User: The target is a diguanylate phosphodiesterase from Sulfobacillus: MGFCWAGVFEGGDCVFLVTSRLAFWQQPIVDLATGHVISVEWLARARGDDSAVRLWQAATQLGLIARYEYAILQHLVRVRRVQHDPRIWHINLHPQGVVRSIGHYPDVWGRFTRDLSPVVWELLEVDHWRSEDIAALTRVGGDLALDDWGDGPGTSTRLTQWPIRRLKLDWPLIQRAMHEVRAGAWVQAVQAYAAAQGIMVIAEGLETVDHVEVAKELGIRYGQGWACGVPALVR

The starting nanobody, numbered sequentially, is: EVQLVESGGGVVQPGGSLRLSCVASRITSRARLIAWYRQTPGNQRDWLATITRRGRPFYADSVKGRFTVSRDNAKNTVYLQMNSLRPEDTALYYCRDFLNLYWGQGTLVTVSS

Co-folded model of the target and the binder:
């Protein structure tokens, strides 16, 4: 017995039905000094829903994370072929998603990486990442980014042990850095490490011009958020 | 490294006003984020307000509407205007640059009748 989360099941294959129920958005990542777009992040949402949380919660409950992610990746390959977009694409990966199949289907994953290049894989911090999956991602190409990185326990381990090329700092951490001495010192240390390792630091969640000014004053060069460009729907 | 000196503290009655000054040395005249804090005996320093180099202010909820932070970059000075002072505002007041690793001596504000 097979089910599709959309409540309609035709022909026994859910992949087509998954992508027909999604809307895709692009959100720019910019140089904060110039406003130039340096890359874009792809966001997938259920149609009529602006929350990724409900999408992935549903996929998790049904054990369909890898199928949903595979459908998203296939769709983005088609879009890139049509659009001829030269910009770097940031694409989110789930630790329980397609990455778990790299060992069984290395050619499929190699084709995704080639067809989506230049690509940055954003590693969702929603569950445990296996070291062998990180190593496999590194071998197939594309840069790795840590998303929603904060000052919680264990975050320095991932930053120092994985070949991270981009690091996203969320606005709540940046806001705390303005007034909490320890958070400020931590943000300074993280930026110094990133500079020494050639890691690009991106401030995210920048909703106002004041947020942008604070990020710049803290020495962060790149940013993402409504003040930098609202997400735009893509067919 | 920025060296900051606080001044302007004193004794004032409840409901009164004071303006504190935070003067940066010439060596580090390009201080970026400057923040004000206060401390009562036995407690950690509380953040009050931050001002960017370009003059954009941020305030803690506890002082919003009563305190105003401003700066005069030509004088390398940041000000904290404190209005409608209450006895609980009695504290030692400090300013700090984001990059600074140490605290100054502060300036004492006493609100009492």
């Amino acid at each position: 017995m097979g089910f599709c989360w959309a409540g309609v099941f035709e022909g026994g294959d859910c992949v087509f039905l998954v992508t027909s129920r999604l809307a895709f958005w692009q959100q720019p990542i910019v140089d904060l000094a110039t406003g130039h777009v340096i890359s874009v992040e792809w966001l997938a949402r259920a149609r009529g829903d602006d929350s990724a949380v409900r999408l992935w919660q549903a996929a998790t409950q049904l054990g369909l994370i890898a199928r949903y992610e595979y459908a998203i990746l296939q769709h983005l390959v088609r879009v890139r072929r049509v659009q001829h977009d030269p910009r770097i694409w940031h694409i989110n990966l789930h630790p329980q998603g397609v990455v778990r199949s790299i060992g069984h289907y290395p050619d499929v994953w190699g084709r995704f990486t080639r067809d989506l290049s230049p690509v940055v894989w954003e590693l969702l911090e929603v569950d445990h990442w296996r070291s062998e999956d990180i190593a496999a991602l590194t071998r197939v190409g594309g840069d790795l980014a840590l998303d929603d990185w904060g000052d919680g326990p264990g975050t320095s381990t991932r930053l120092t042990q994985w070949p991270i090329r981009r690091l996203k700092l969320d606005w709540p951490l940046i806001q705390r850095a303005m007034h909490e001495v320890r958070a400020g010192a931590w943000v300074q240390a993280v930026q110094a490490y990133a500079a020494a390792q050639g890691i690009m630091v991106i401030a995210e969640g920048l909703e106002t011009v004041d947020h942008v000014e604070v990020a710049k004053e803290l020495g962060i060069r790149y940013g993402q958020g409504w003040a930098c460009g609202v997400p735009a729907l893509v067919r | 490294e920025v060296q900051l000196v606080e001044s302007g503290g004193g004794v004032v009655q409840p409901g009164g006003s004071l303006r504190l000054s935070c003067v940066a040395s010439r060596i580090t005249s390009r201080a970026r984020l400057i923040a004000w804090y206060r401390q009562t005996p036995g407690n950690q320093r509380d953040w009050l307000a931050t001002i960017t180099r370009r003059g954009r202010p941020f305030y803690a909820d506890s002082v919003k509407g009563r305190f105003t932070v401003s700066r005069d970059n030509a004088k390398n000075t940041v000000y904290l205007q404190m209005n409608s002072l209450r006895p609980e505002d009695t504290a030692l007041y400090y300013c700090r640059d984001f990059l600074n690793l140490y605290w100054g001596q502060g300036t004492l504000v006493t609100v009492s009748s």

Reply: No binder here has been made or tested; structures and outcomes alike are predictions.

User: How would R53->T in the binder's CDR2 change the interaction with the target?

Reply: R53 has no dependable contacts, since the starting binder cannot be placed reliably. The swap is predicted to strengthen binding and becomes the running best. T53 hydrogen-bonds to target E217 through both backbone and side chain, suggesting that a short hydroxyl-bearing residue suits this carboxylate.

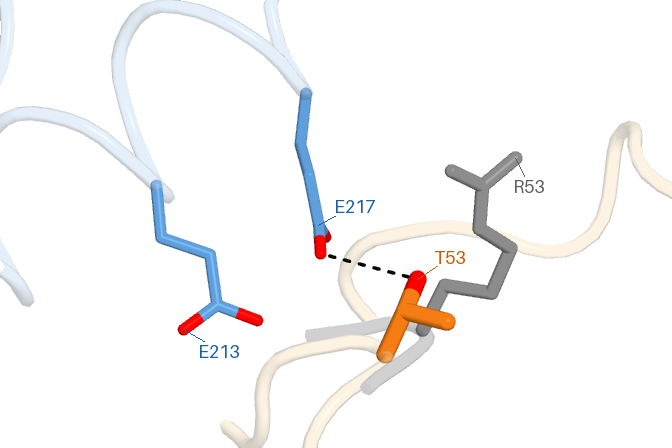
R53->T near target E213 and E217, with the old side chain gray, the new orange and target residues blue. These views use one predicted model apiece and draw its polar contacts as dashes; a bond that most other predictions lack is treated as absent in the text.

User: Is R54->T likely to make the binder stickier?

Reply: R54 lies against target E213 and makes a backbone hydrogen bond to it. Predicted binding is unchanged, so R54 stays. Threonine also touches and hydrogen-bonds to E213, probably an even trade.

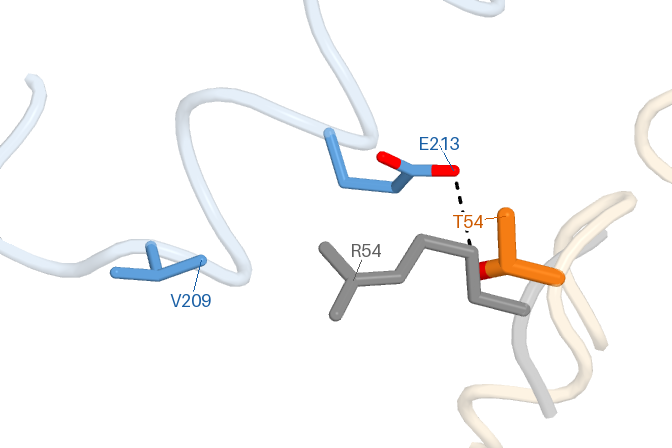
R54->T near target V209 and E213.

User: R54->K/F98->V/L99->V: keep or toss, binding-wise?

Reply: R54 meets target E213. In CDR3, F98 contacts target G184, Q188 and L218, with a backbone hydrogen bond to Q188, which L99 grazes. Either would do: modelled binding is unaffected, and the running best stands. K54 touches E213 without the hydrogen bond, V98 moves to target M178, and V99 takes over Q188 and L218, perhaps compensating for the missing ring.

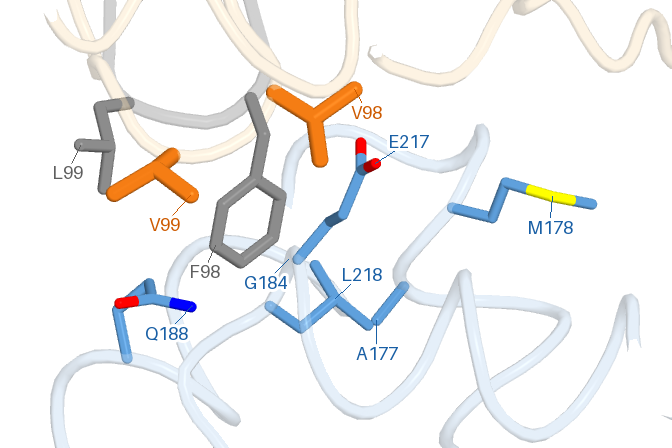
F98->V/L99->V near target M178, Q188 and L218.

User: Does L99->I impair binding?

Reply: L99 only brushes target Q188. No, predicted binding is left intact, and leucine stays. Isoleucine makes the same glancing contact, so branching probably matters little.

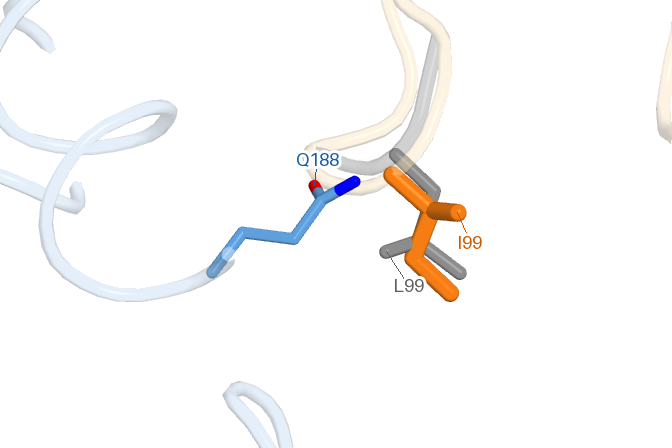
L99->I beside target Q188.

User: Will R56->I let the binder engage the target more strongly?

Reply: R56, in CDR2, forms a salt bridge with target D210. No, it is expected to engage about as strongly, and the swap is dropped. I56 rests against target D210 and E213. Binder T50 trades packing for a hydrogen bond to target M178's backbone, while binder T52 loses its bond to E213. The salt bridge appears dispensable.

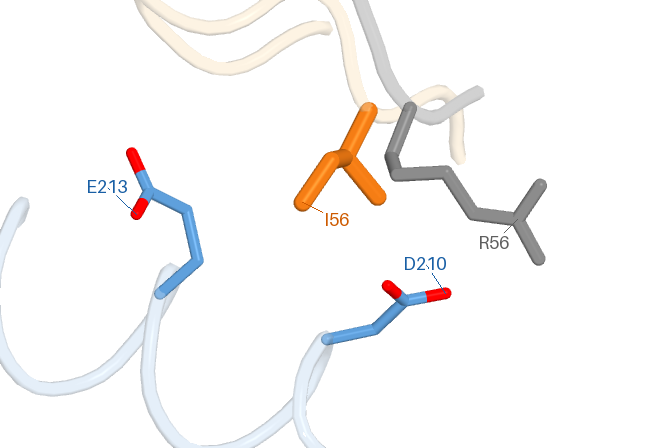
R56->I near target D210 and E213.

User: Does T52->S/F98->I bring about stronger binding than the running best's?

Reply: T52 touches and hydrogen-bonds to target E213, while F98 covers target G184, Q188 and L218. No, predicted binding weakens, and the variant is discarded. It has no reliable placement, so contacts cannot explain the loss, and neither swap can be singled out.

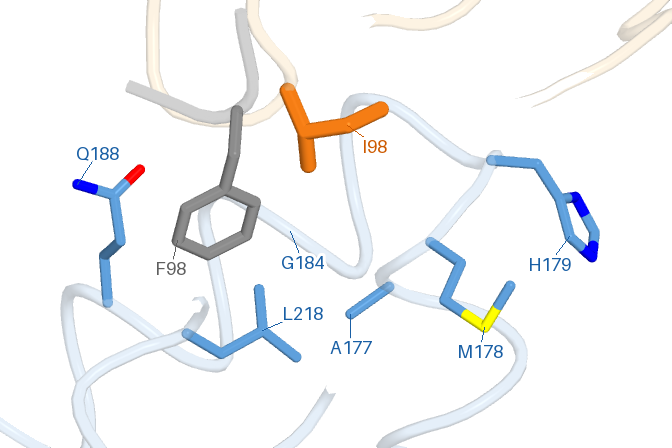
F98->I near target G184, Q188 and L218.

User: How would L33->Y/R96->Y/L99->F change the interaction?

Reply: L33, in CDR1, sits against target M178 and E217, with a backbone hydrogen bond to E217. R96 contacts target V181, and L99 skims target Q188. The swaps would greatly weaken modelled binding, so none is kept. No dependable pose emerges. Three aromatic rings may overcrowd the interface, though their separate effects are unknown.

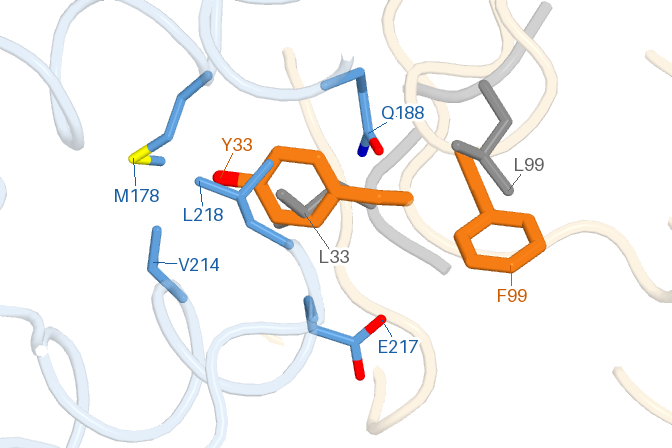
L33->Y/L99->F near target M178, Q188 and E217.

User: Is R56->G/L99->V likely to make the binder stickier?

Reply: R56 pairs with target D210, and L99 grazes target Q188. Yes, it is predicted to be stickier and becomes the running best. G56 and V99 scarcely reach those partners, but binder Y37 now meets target H179, and binder F58 meets target H211. Smaller residues may let the binder settle closer, though neither swap earns sole credit.

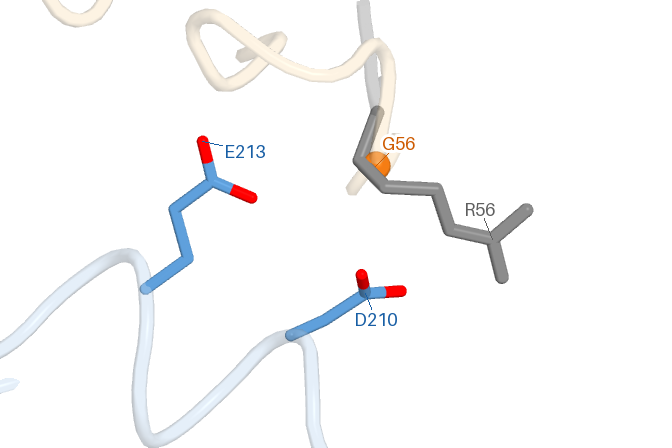
R56->G near target D210 and E213.

User: F58->H: keep or toss?

Reply: F58, in CDR2, nestles among target W171, M178, D210, H211 and V214. Toss; computed binding worsens. Histidine keeps M178 and hydrogen-bonds to D210 but loses the rest. Binder T50 gains a bond to M178's backbone, while binder Y37 stops packing against target H179. This largely nonpolar patch seems to prefer a hydrophobic ring.

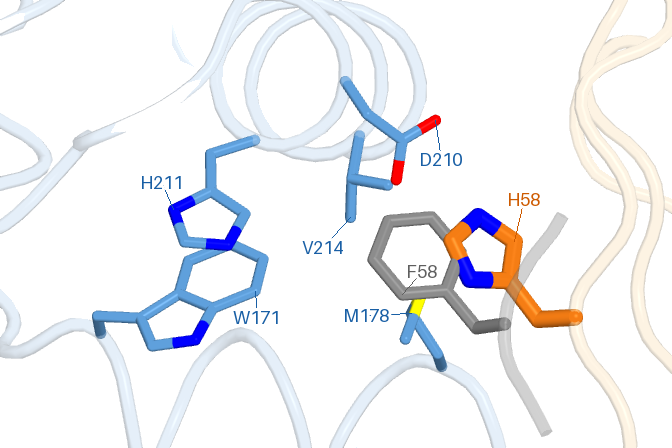
F58->H among target W171, M178, D210, H211 and V214.

User: Does R54->K/P57->A/F98->V impair binding?

Reply: R54 contacts target E213, P57 brushes target D210, and F98 covers target G184, Q188 and L218. No, predicted binding improves, giving a new running best. K54 forms a salt bridge with E213, though near the like-charged target K216. A57 still grazes D210, and V98 reaches target M178. The lysine and valine appeared earlier in a neutral variant, so the gain may depend on A57 or the G56 background.

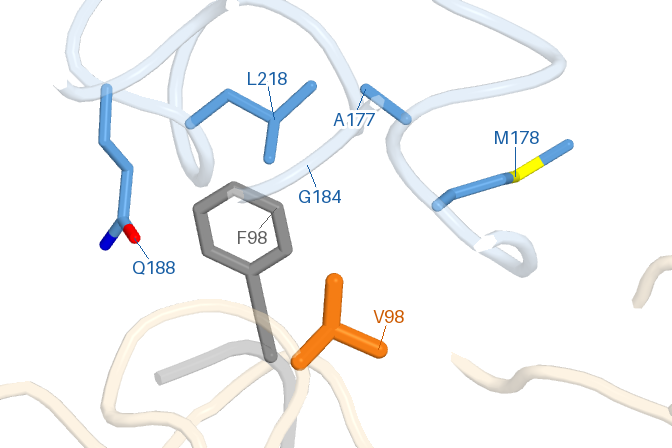
F98->V near target M178, G184, Q188 and L218.

User: Will A35->L let the binder engage more strongly?

Reply: A35, in CDR1, just reaches target M178. No, less strongly in the prediction, so alanine stays. Leucine presses against M178, but binder F58 and V98 lose that contact, V98 shifting to target L218. Binder Y37's hydrogen bond moves from target H179's backbone to M178's. The added bulk probably displaces useful neighbors.

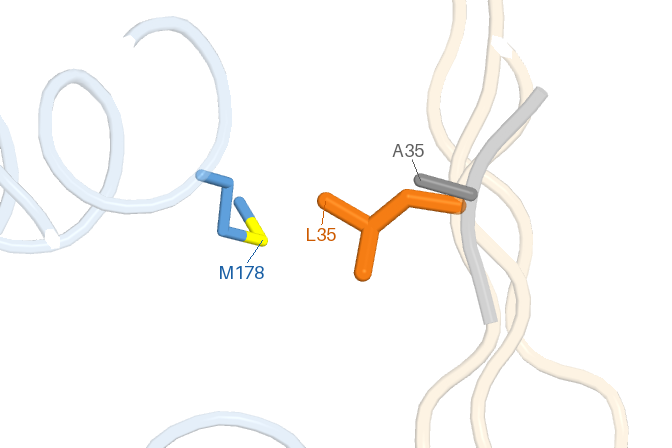
A35->L beside target M178.

User: Does L101->N bring about stronger binding than the running best's?

Reply: L101, in CDR3, has no consistent target partner. Yes, stronger binding is predicted, and this becomes the running best. N101 only skims target V181, so the contacts do not explain the gain.

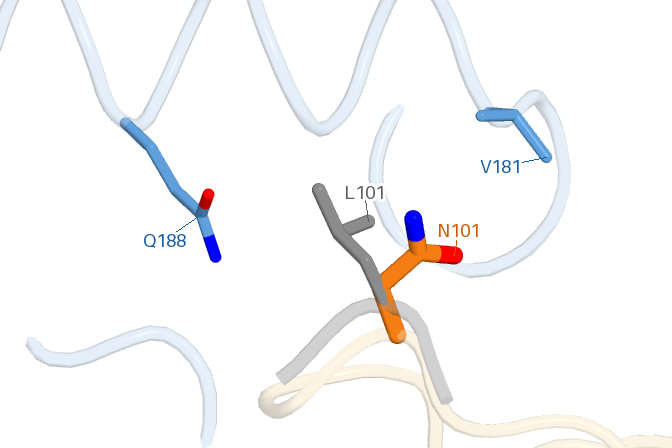
L101->N near target V181 and Q188.

User: How would R30->K/T53->R/G56->S change the interaction?

Reply: R30 makes no lasting contact, T53 hydrogen-bonds to target E217, and G56 brushes target D210. Predicted binding would weaken sharply, so the variant is dropped. K30 stays unengaged, S56 hydrogen-bonds to D210, and R53 keeps only the backbone bond to E217. Binder T50 and T52 gain contacts, but binder F58 loses target H211, and binder V99 loses its bond to target Q188. Losing threonine's hydroxyl is a plausible cause, consistent with the first variant, although S56 may contribute.

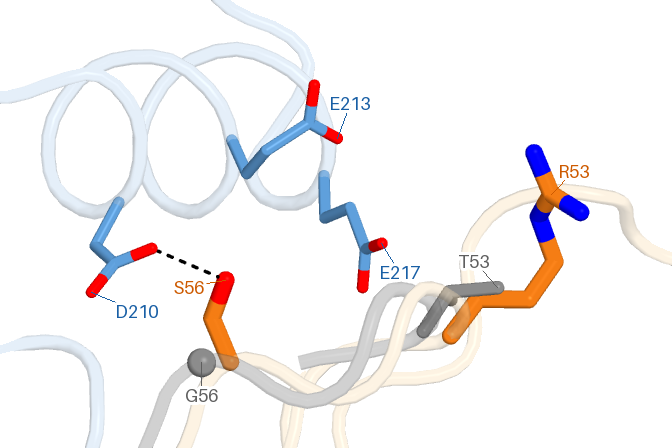
T53->R/G56->S near target D210, E213 and E217.

User: Is T28->D/R32->K likely to make the binder stickier?

Reply: In CDR1, T28 has no regular partner and R32 grazes target E217. No, predicted binding is unchanged, and neither swap is kept. D28 and K32 behave like their predecessors, probably too peripheral to matter.

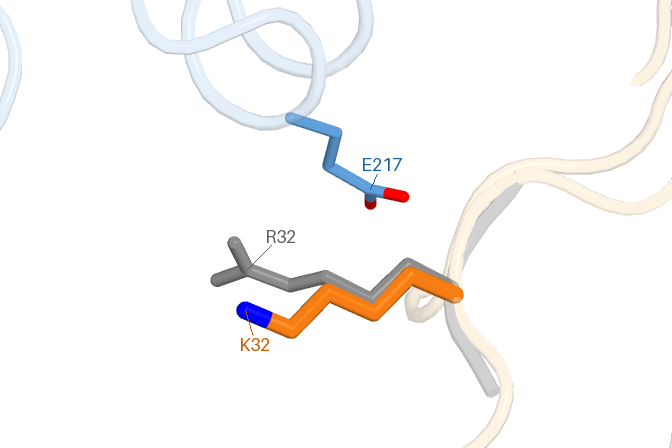
R32->K beside target E217.

User: V99->R: keep or toss?

Reply: V99's backbone hydrogen-bonds to target Q188. Toss; modelled binding worsens. Arginine reaches target L218 but gives up that bond, while binder L33 loses packing against target E217, and binder F58 against target W171. The long, charged side chain may nudge the binder out of position.

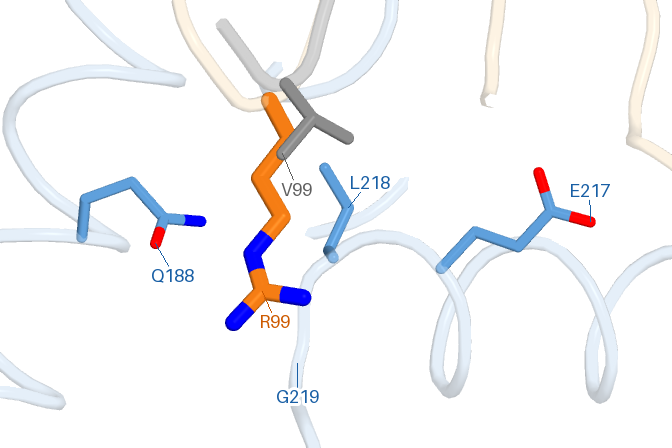
V99->R near target Q188, E217 and L218.

User: Does R30->K/R32->K impair binding?

Reply: R30 lacks a stable contact, and R32 skims target E217. No, predicted binding is left intact, and the running best stands. K30 remains unengaged, while K32 leans more fully on E217. Both swaps preserve charge at the interface's edge, which may explain the tolerance.

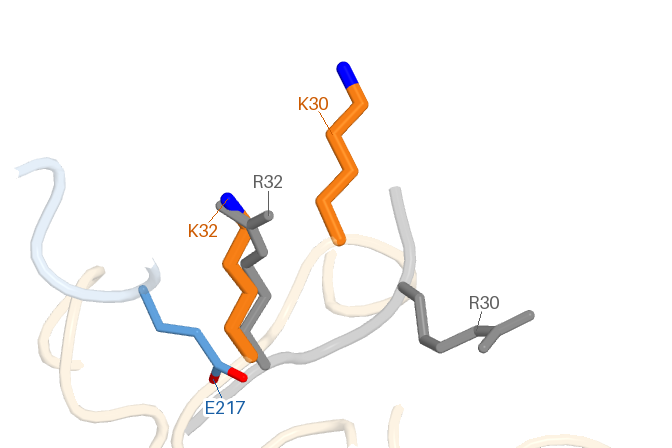
R30->K/R32->K with target E217.

User: Which design is best overall?

Reply: It carries R53->T/R54->K/R56->G/P57->A/F98->V/L99->V/L101->N and is predicted to bind far better than the start, with a confidently modelled interface. Its sequence is: EVQLVESGGGVVQPGGSLRLSCVASRITSRARLIAWYRQTPGNQRDWLATITTKGGAFYADSVKGRFTVSRDNAKNTVYLQMNSLRPEDTALYYCRDVVNNYWGQGTLVTVSS

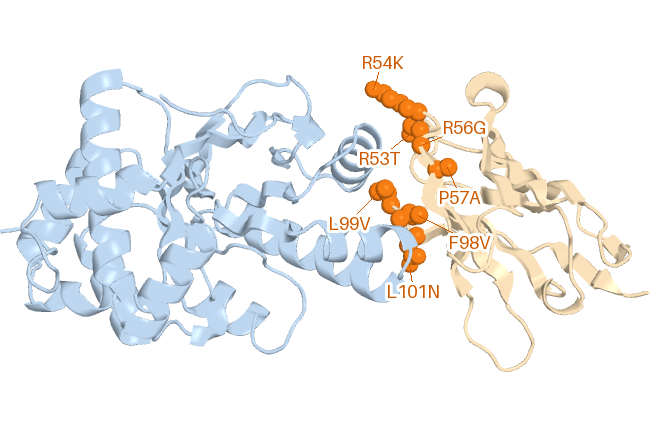
The final complex, with the target pale blue, the binder pale orange and changed side chains as orange spheres.

User: What does this target want from a binder?

Reply: The predictions favor hydrogen bonds to an acidic stretch alongside snug hydrophobic packing. Target E217 takes bonds from binder T53's side chain and backbone and from L33's backbone, while binder T52 and K54 rest against target E213. Binder position 58 favors a nonpolar ring against target W171, M178 and V214, with compact binder T50 and V98 also meeting M178. Framework Y37 and W47 contact target H179, binder R96 contacts target V181, and binder V99's backbone bonds to target Q188.

The favored binder also has small residues at 35, 56 and 57, and asparagine at 101. The predictions argue against arginine at 53 or 99, histidine at 58, leucine at 35, aromatics at 33, 96 and 99 together, and serine 52 combined with isoleucine 98.